# Fitting a nanobody to a colicin D immunity domain

How does a binder grip a surface where acids, bases and oily side chains lie close together? Each charge it covers needs a partner to replace lost water, while each nonpolar patch needs a snug fit. That is the problem posed by this site on the colicin D immunity protein domain-containing protein of Opitutus sp. ER46. All structures and binding outcomes here come from computation, not experiment.

Target sequence: MSRPLGILEEGKMKKIHKDCIKKYIELIGQYDSGDIDASAFEVLYIRKFKRESIDLPKDVFEELDRLFGDVDAYSPDDRDRVIGSIDEGALRMSAKRTLSALRLVCGIT

Starting nanobody: EVQLVESGGGLVQAGESLRLSCAASGSLDIFKRFGWYRQPPGKQREGVAAINALDRTKYAESVKGRFAISKANAKNTVYLQMNSLRPEDTAVYYCKVTWAGRFYWGQGTQVTVSS

The two are predicted to dock like this:
């Protein structure tokens, strides 16, 4: 099922929202590029998402929450697959998808 | 360093309930995920239930609707409520926490369900 970020037009986004989203782009980008590993990414992302106080546009929040679900589900331990964990390959794919979506929202290519 | 102490295991008859507790030496708010696992006789340890940092839960299909995981952050304790127990639930039950690529296991508590 496809869900575009259609309510977020580049020219109409508030500066406070754009600045907030850029910080997620920076963090996710560090993981995507290999600058930080999965262990560092999960700590930083979970902490940032739990502490988020900005009332972000709904489509942006849903994308960040979807990535939170995958960061939370990531485990290097195969015994965790029985209770819904994912491996690092799936985590990297999920992060790349979110990164691309957020960059489009902010007009960054 | 994190220490985990499970309690609440024992011998019960099929259809009865038990509540397992897992006391952690650190604040639950800093951990990513808590899980309950079990090792049935002669089998590999398998995941049973998990609760994450936003209190979202997941369960193995074999226990869905019968078991409930919860946590009490003020007590640094995670619980597993086990209802409608069956002989196949007999196992050593383990608590596991994960954070920052590290994880810690408790020593286990025996649950035995007789028919």
């Amino acid at each position: 099922m496809s869900r575009p970020l259609g309510i977020l037009e580049e020219g109409k986004m508030k500066k406070i929202h754009k600045d907030c989203i850029k910080k997620y782009i920076e963090l996710i980008g560090q993981y995507d590029s290999g600058d930080i590993d999965a262990s560092a990414f999960e700590v930083l992302y979970i902490r940032k998402f739990k502490r988020e106080s900005i009332d972000l546009p709904k489509d942006v929040f849903e994308e960040l929450d979807r990535l939170f679900g995958d960061v939370d589900a990531y485990s290097p331990d195969d015994r965790d697959r029985v209770i819904g964990s994912i491996d690092e390959g799936a985590l990297r794919m999920s992060a790349k998808r979110t990164l691309s979506a957020l960059r489009l929202v902010c007009g960054i290519t | 360093e994190v220490q985990l102490v499970e309690s609440g295991g024992g011998l019960v008859q099929a259809g009865e309930s038990l509540r397992l507790s897992c006391a952690a030496s650190g604040s639950l708010d800093i951990f990513k995920r808590f899980g309950w696992y079990r090792q049935p006789p002669g089998k590999q340890r398998e995941g049973v239930a998990a609760i994450n940092a936003l209190d979202r839960t997941k369960y193995a299909e074999s226990v869905k609707g019968r078991f409930a995981i919860s946590k009490a952050n003020a007590k640094n304790t995670v619980y597993l409520q086990m209802n409608s127990l069956r002989p196949e639930d007999t196992a050593v039950y383990y608590c596991k926490v994960t954070w920052a690529g590290r994880f810690y296991w408790g020593q286990g508590t025996q649950v035995t369900v007789s028919s």

Residues are numbered sequentially along each chain, not by an antibody scheme. Mutations are always in the nanobody, and each design is built on and compared with the best design so far, initially the starting sequence.

## 1. Arg33Val/Ala53Trp

Q: What happens with Arg33Val in CDR1 and Ala53Trp in CDR2?

A: Predicted affinity falls sharply, and no reliable pose emerges. Arg33 had hydrogen-bonded to the backbone of target Ile83, while Ala53 sat lightly against target Ile46, Lys50 and Asp72. Valine cannot make that bond and tryptophan may crowd the site, so either could be responsible.

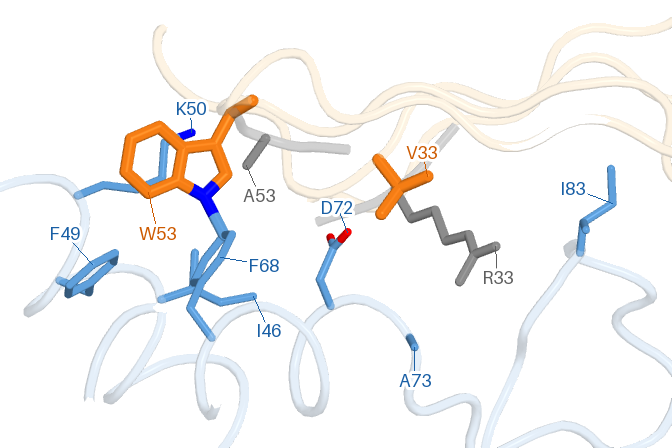
Arg33Val/Ala53Trp near target Ile46, Lys50, Asp72 and Ile83, with old side chains gray, new ones orange and target residues blue. Dashes in these pictures mark polar contacts in a single prediction; a bond that most other predictions lack is treated as absent in the text.

## 2. Gly101Ala

Q: Does adding a methyl group to CDR3 with Gly101Ala matter?

A: Predicted binding hardly changes. A backbone hydrogen bond to target Glu42 gives way to packing against target Ser39, apparently an even trade. Gly101 stays.

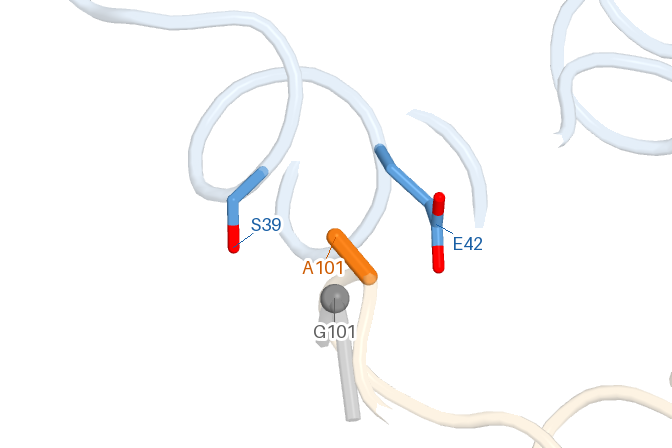
Gly101Ala beside target Ser39 and Glu42.

## 3. Leu54Ser

Q: How does the small, polar substitution Leu54Ser fare in CDR2?

A: It is predicted to be harmless, without being helpful. Leucine rested on target Phe49 and Phe68; serine keeps only Phe68. A new hydrogen bond from the binder's Ala53 backbone to target Asp72 may compensate. Leu54 stays.

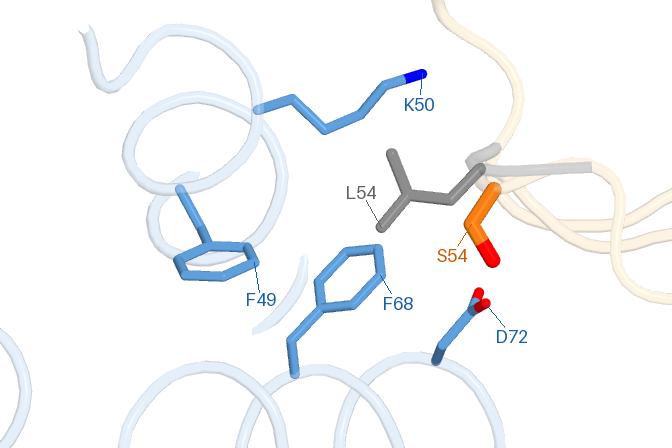
Leu54Ser with target Phe49, Lys50, Phe68 and Asp72.

## 4. Lys32Gln

Q: What does removing a CDR1 charge with Lys32Gln do?

A: Predicted affinity holds steady. Lysine formed a salt bridge with target Glu42, packed against Ile46 and Asp72, and bonded to the Val71 and Tyr74 backbones. Glutamine makes no lasting contact, but its neighbours seem to cover the loss: Phe31 settles on target Arg47 and Lys50, and Arg33 bonds to the backbone of target Asp72. Lys32 stays.

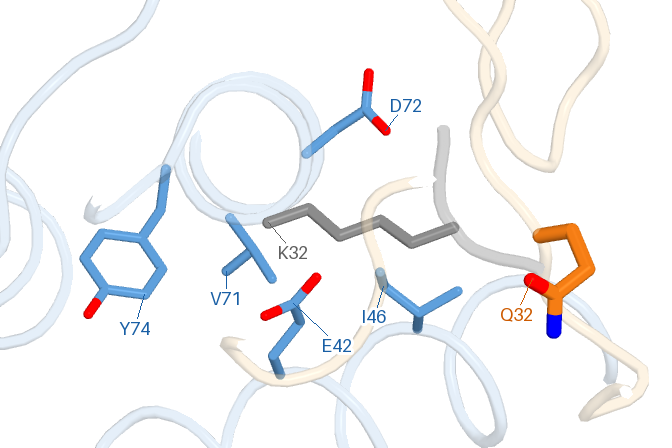
Lys32Gln with target Glu42, Ile46, Val71, Asp72 and Tyr74.

## 5. Thr98Arg/Ala100Gly

Q: What comes of pairing Thr98Arg and Ala100Gly in CDR3?

A: The pair is predicted to improve binding and becomes the best design so far. Threonine had no stable contact, whereas the long, positive arginine reaches target Glu42 for a salt bridge, hydrogen-bonds to Ser39 and lies against Pro76. Position 100 only grazes the target before and after. The binder's Lys58 gains packing on target Ile83, while Gly101 loses its backbone bond. Arginine is the plausible contributor, though neither mutation is tested alone.

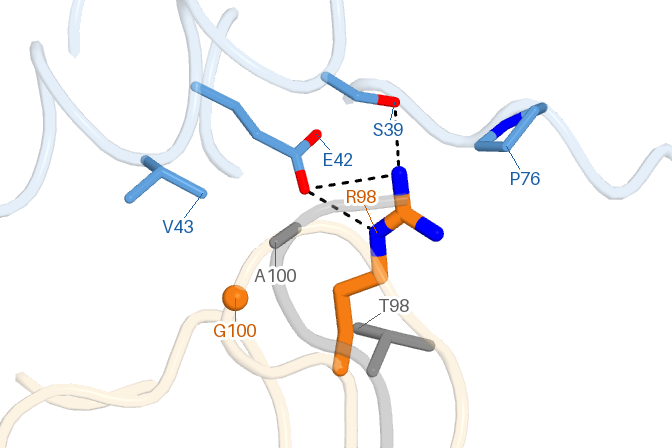
Thr98Arg/Ala100Gly with target Ser39, Glu42, Val43 and Pro76.

## 6. Asn52Arg

Q: How does Asn52Arg, a longer, charged side chain in CDR2, compare?

A: Predicted binding is about the same. Asparagine's hydrogen bond to target Asp72 goes, while arginine packs on Asp72 and Ala73 and bonds to the Ile83 and Gly84 backbones. The binder's Arg33 also replaces Lys32 as a partner for target Glu42. These exchanges seem to cancel, and the mutation is not kept.

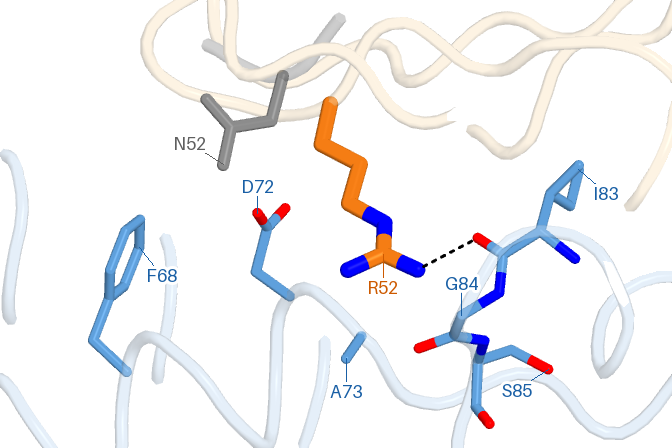
Asn52Arg with target Asp72, Ala73, Ile83 and Gly84.

## 7. Asp29Glu/Asn52Arg

Q: What if Asn52Arg comes with Asp29Glu in CDR1?

A: Predicted binding is weaker, so both are dropped. Arg52 sits much as in design 6. Asp29 had formed salt bridges with target Arg47 and Arg51, and glutamate holds neither. Since Asn52Arg alone is neutral, the likely cost is the extra methylene, which may misplace the charge.

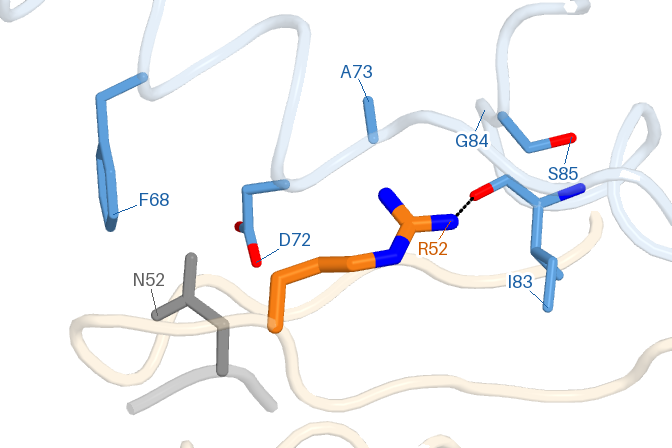
Asn52Arg with target Asp72, Ala73, Ile83 and Gly84.

## 8. Asp29Glu/Ala53Gln

Q: And if Asp29Glu is joined by Ala53Gln in CDR2?

A: This combination is predicted to impair binding and is set aside. Glu29 again loses both salt bridges and only brushes target Lys50. Gln53 packs against and hydrogen-bonds to that lysine, which alanine bonded through its backbone. The binder's Arg98 also loses its bond to target Ser39. Suspicion again falls on Glu29, although Gln53 may contribute.

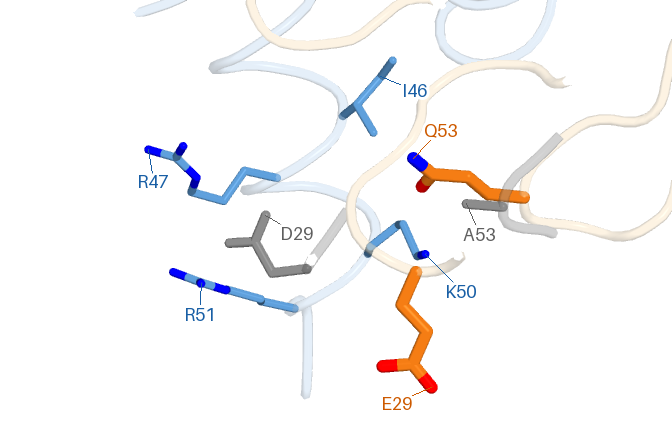
Asp29Glu/Ala53Gln with target Ile46, Arg47, Lys50 and Arg51.

## 9. Asn52Arg/Phe103Asp

Q: What follows when Asn52Arg is combined with Phe103Asp in CDR3?

A: Predicted affinity rises, making this the best design so far. Arg52 repeats its contacts from design 6, and Arg33 again takes over target Glu42 from Lys32. Phe103 had rested on target Pro76 and Asp77; aspartate gives that up and puts a like charge near Asp77. Comparison with design 6 points to Phe103Asp, at least alongside Arg52, but the contacts do not explain the gain.

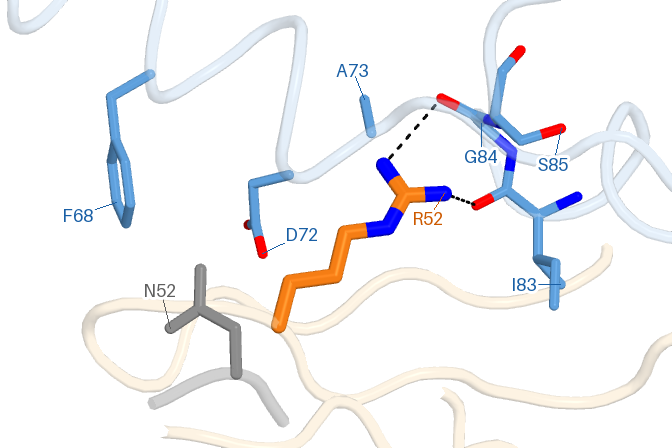
Asn52Arg with target Asp72, Ala73, Ile83 and Gly84.

## 10. Ile30Phe

Q: What is the effect of an aromatic ring in CDR1, through Ile30Phe?

A: Predicted binding is stronger, and this becomes the best design so far. Isoleucine had no lasting contact, but phenylalanine lies against target Ile46, Arg47, Lys50 and Arg51. Arginine and lysine have long hydrocarbon stems, which probably join Ile46 to form a bed for the ring.

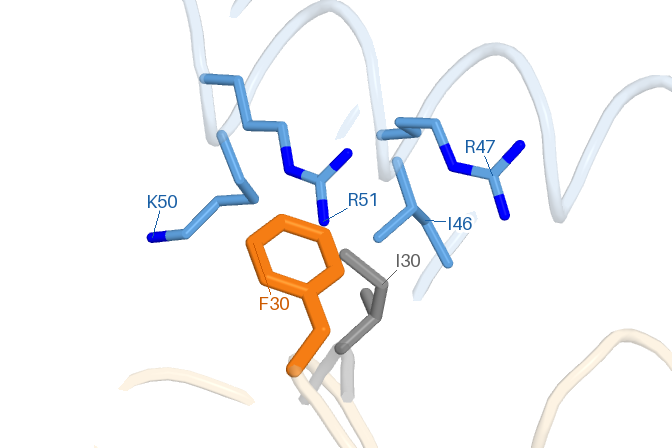
Ile30Phe with target Ile46, Arg47, Lys50 and Arg51.

## 11. Arg98Tyr/Gly101Val

Q: How does CDR3 respond to Arg98Tyr/Gly101Val?

A: The pair is predicted to be very harmful and is discarded. Tyrosine only skims target Glu42, giving up arginine's salt bridge and its packing on target Pro76. Valine adds bulk but merely grazes target Ser39. The missing charge is a likely cause, though valine may also strain the loop.

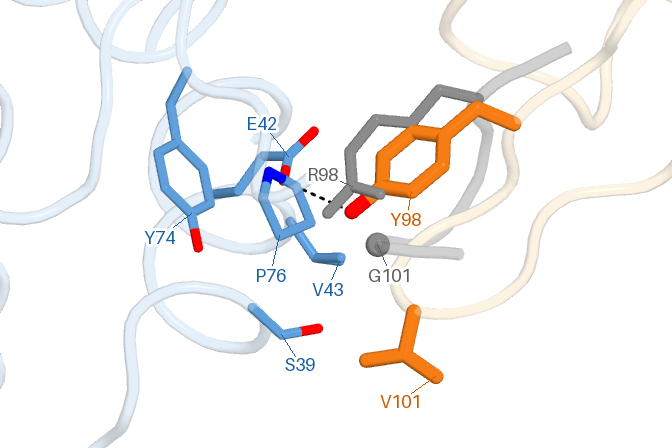
Arg98Tyr/Gly101Val with target Ser39, Glu42, Val43 and Pro76.

## 12. Trp99Leu

Q: Does shrinking a CDR3 side chain with Trp99Leu make a difference?

A: Predicted affinity is essentially unchanged. Neither residue makes steady contact with the target, which probably explains the indifference. Trp99 stays.

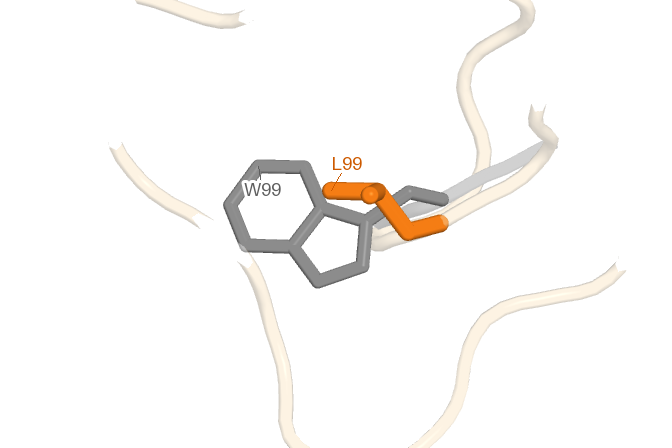
Trp99Leu, with no target residue close enough to be drawn.

## 13. Phe30Tyr/Lys96Tyr

Q: What do two tyrosines, Phe30Tyr in CDR1 and Lys96Tyr in CDR3, bring?

A: Predicted binding is much weaker, and neither is kept. Tyr30 gains a hydrogen bond to target Arg51 but leaves Ile46 and Arg47. Tyr96 cannot replace lysine's salt bridge to target Asp80, and the binder's framework Tyr37 stops packing on target Asp80 and Ile83. Both patches suffer, so the blame cannot be divided.

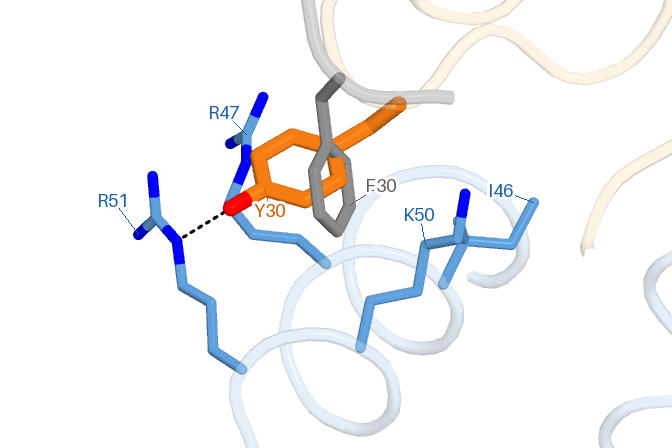
Phe30Tyr with target Ile46, Arg47, Lys50 and Arg51.

## 14. Arg33Tyr/Ala50Pro

Q: Where does Arg33Tyr in CDR1 with Ala50Pro in CDR2 lead?

A: Predicted affinity drops steeply, and the pair is dropped. Tyrosine loses arginine's salt bridge to target Glu42 and its hold on Asp72. Proline packs on target Ile83, which alanine only brushed. The pose shifts and the binder's Lys32 returns to target Glu42, without rescuing the design. Either the lost charge or proline's rigid backbone could be at fault.

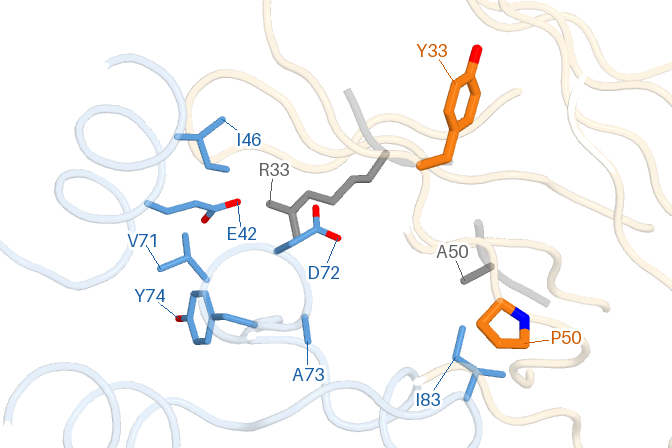
Arg33Tyr/Ala50Pro with target Glu42, Asp72 and Ile83.

## 15. Phe30Gln/Arg98His

Q: What results from Phe30Gln in CDR1 plus Arg98His in CDR3?

A: Together they are predicted to impair binding severely, so neither stays. Glutamine keeps none of the ring's packing on the target helix. Histidine, shorter and mostly uncharged, hydrogen-bonds to target Glu42 but loses the salt bridge and the contact with Pro76. Both losses plausibly count.

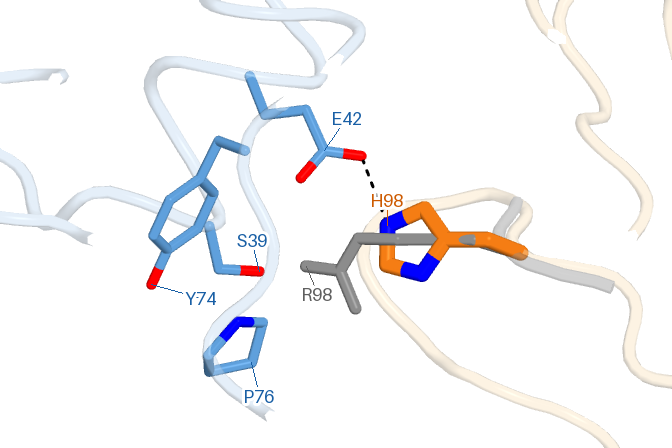
Arg98His with target Ser39, Glu42, Tyr74 and Pro76.

## 16. Arg98Lys/Gly101Ser

Q: How do the conservative CDR3 mutations Arg98Lys/Gly101Ser fare?

A: Predicted binding is far weaker, and they are discarded. Lysine preserves the salt bridge to target Glu42 but not the packing on Glu42 and Pro76. Serine, like glycine, only grazes the target. Arginine's broad, flat tip may matter beyond its charge, or the loop may now need glycine.

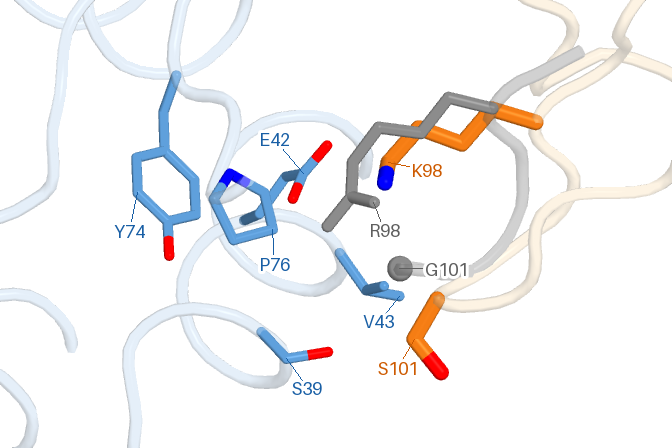
Arg98Lys/Gly101Ser with target Ser39, Glu42, Val43 and Pro76.

## 17. Arg33Lys/Tyr59Trp

Q: What about Arg33Lys in CDR1 with Tyr59Trp in CDR2?

A: Predicted affinity falls, and the pair is not kept. Lysine retains arginine's contacts with target Glu42 and Asp72 and adds bonds to the Val71 and Tyr74 backbones. Tryptophan, like tyrosine, just brushes target Val82 and Ile83. The binder's Ala53 loses its packing on target Phe68 and Asp72, but with other contacts gained, the cause is unclear.

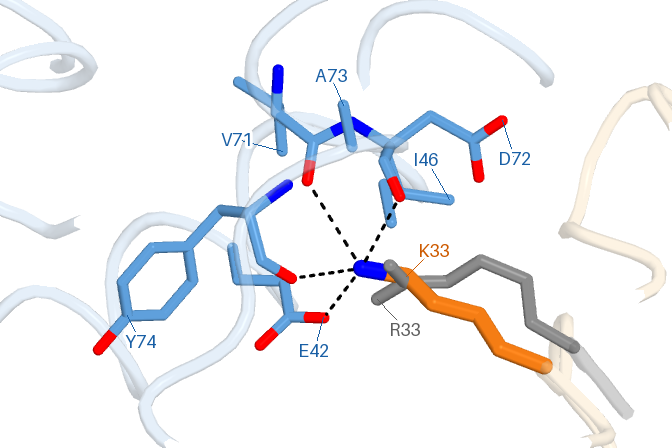
Arg33Lys with target Glu42, Val71, Asp72 and Tyr74.

## What this target wants

Design 10 is the best overall, carrying Ile30Phe/Asn52Arg/Thr98Arg/Ala100Gly/Phe103Asp. Its predicted binding is far stronger than the starting nanobody's, with moderate confidence in the modelled interface.

Final sequence: EVQLVESGGGLVQAGESLRLSCAASGSLDFFKRFGWYRQPPGKQREGVAAIRALDRTKYAESVKGRFAISKANAKNTVYLQMNSLRPEDTAVYYCKVRWGGRDYWGQGTQVTVSS

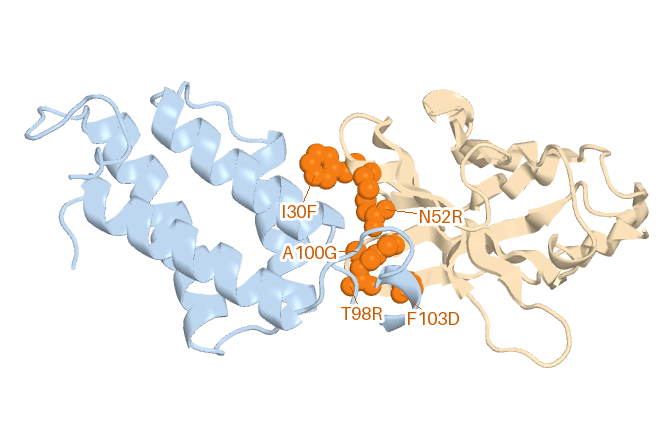
The final complex, target pale blue and binder pale orange, with side chains that differ from the start as orange spheres.

The predictions favor positive side chains facing the target's acids: Arg33 and Arg98 at Glu42, and Lys96 at Asp80. They also favor aromatic packing, with the binder's Phe30 on target Ile46, Arg47, Lys50 and Arg51, and its Phe31 on target Ile46 and Phe68. Phe30 is the one gain made by a single mutation.

Around these, the binder's small Ala53 and long Arg52 meet target Asp72, while Tyr37, Arg52 and Lys58 engage target Ile83. Tyr37 also hydrogen-bonds to target Asp80. Binder positions 32, 54 and 99 tolerate the substitutions tried, and Asp103 is favored alongside Arg52 for reasons the contacts leave open.

The predictions argue against lengthening the binder's Asp29, enlarging Ala53, putting a polar group at position 30, or replacing Arg33, Lys96 or Arg98, even by swapping arginine for lysine. These warnings all come from paired mutations, so each remains an inference about the individual position.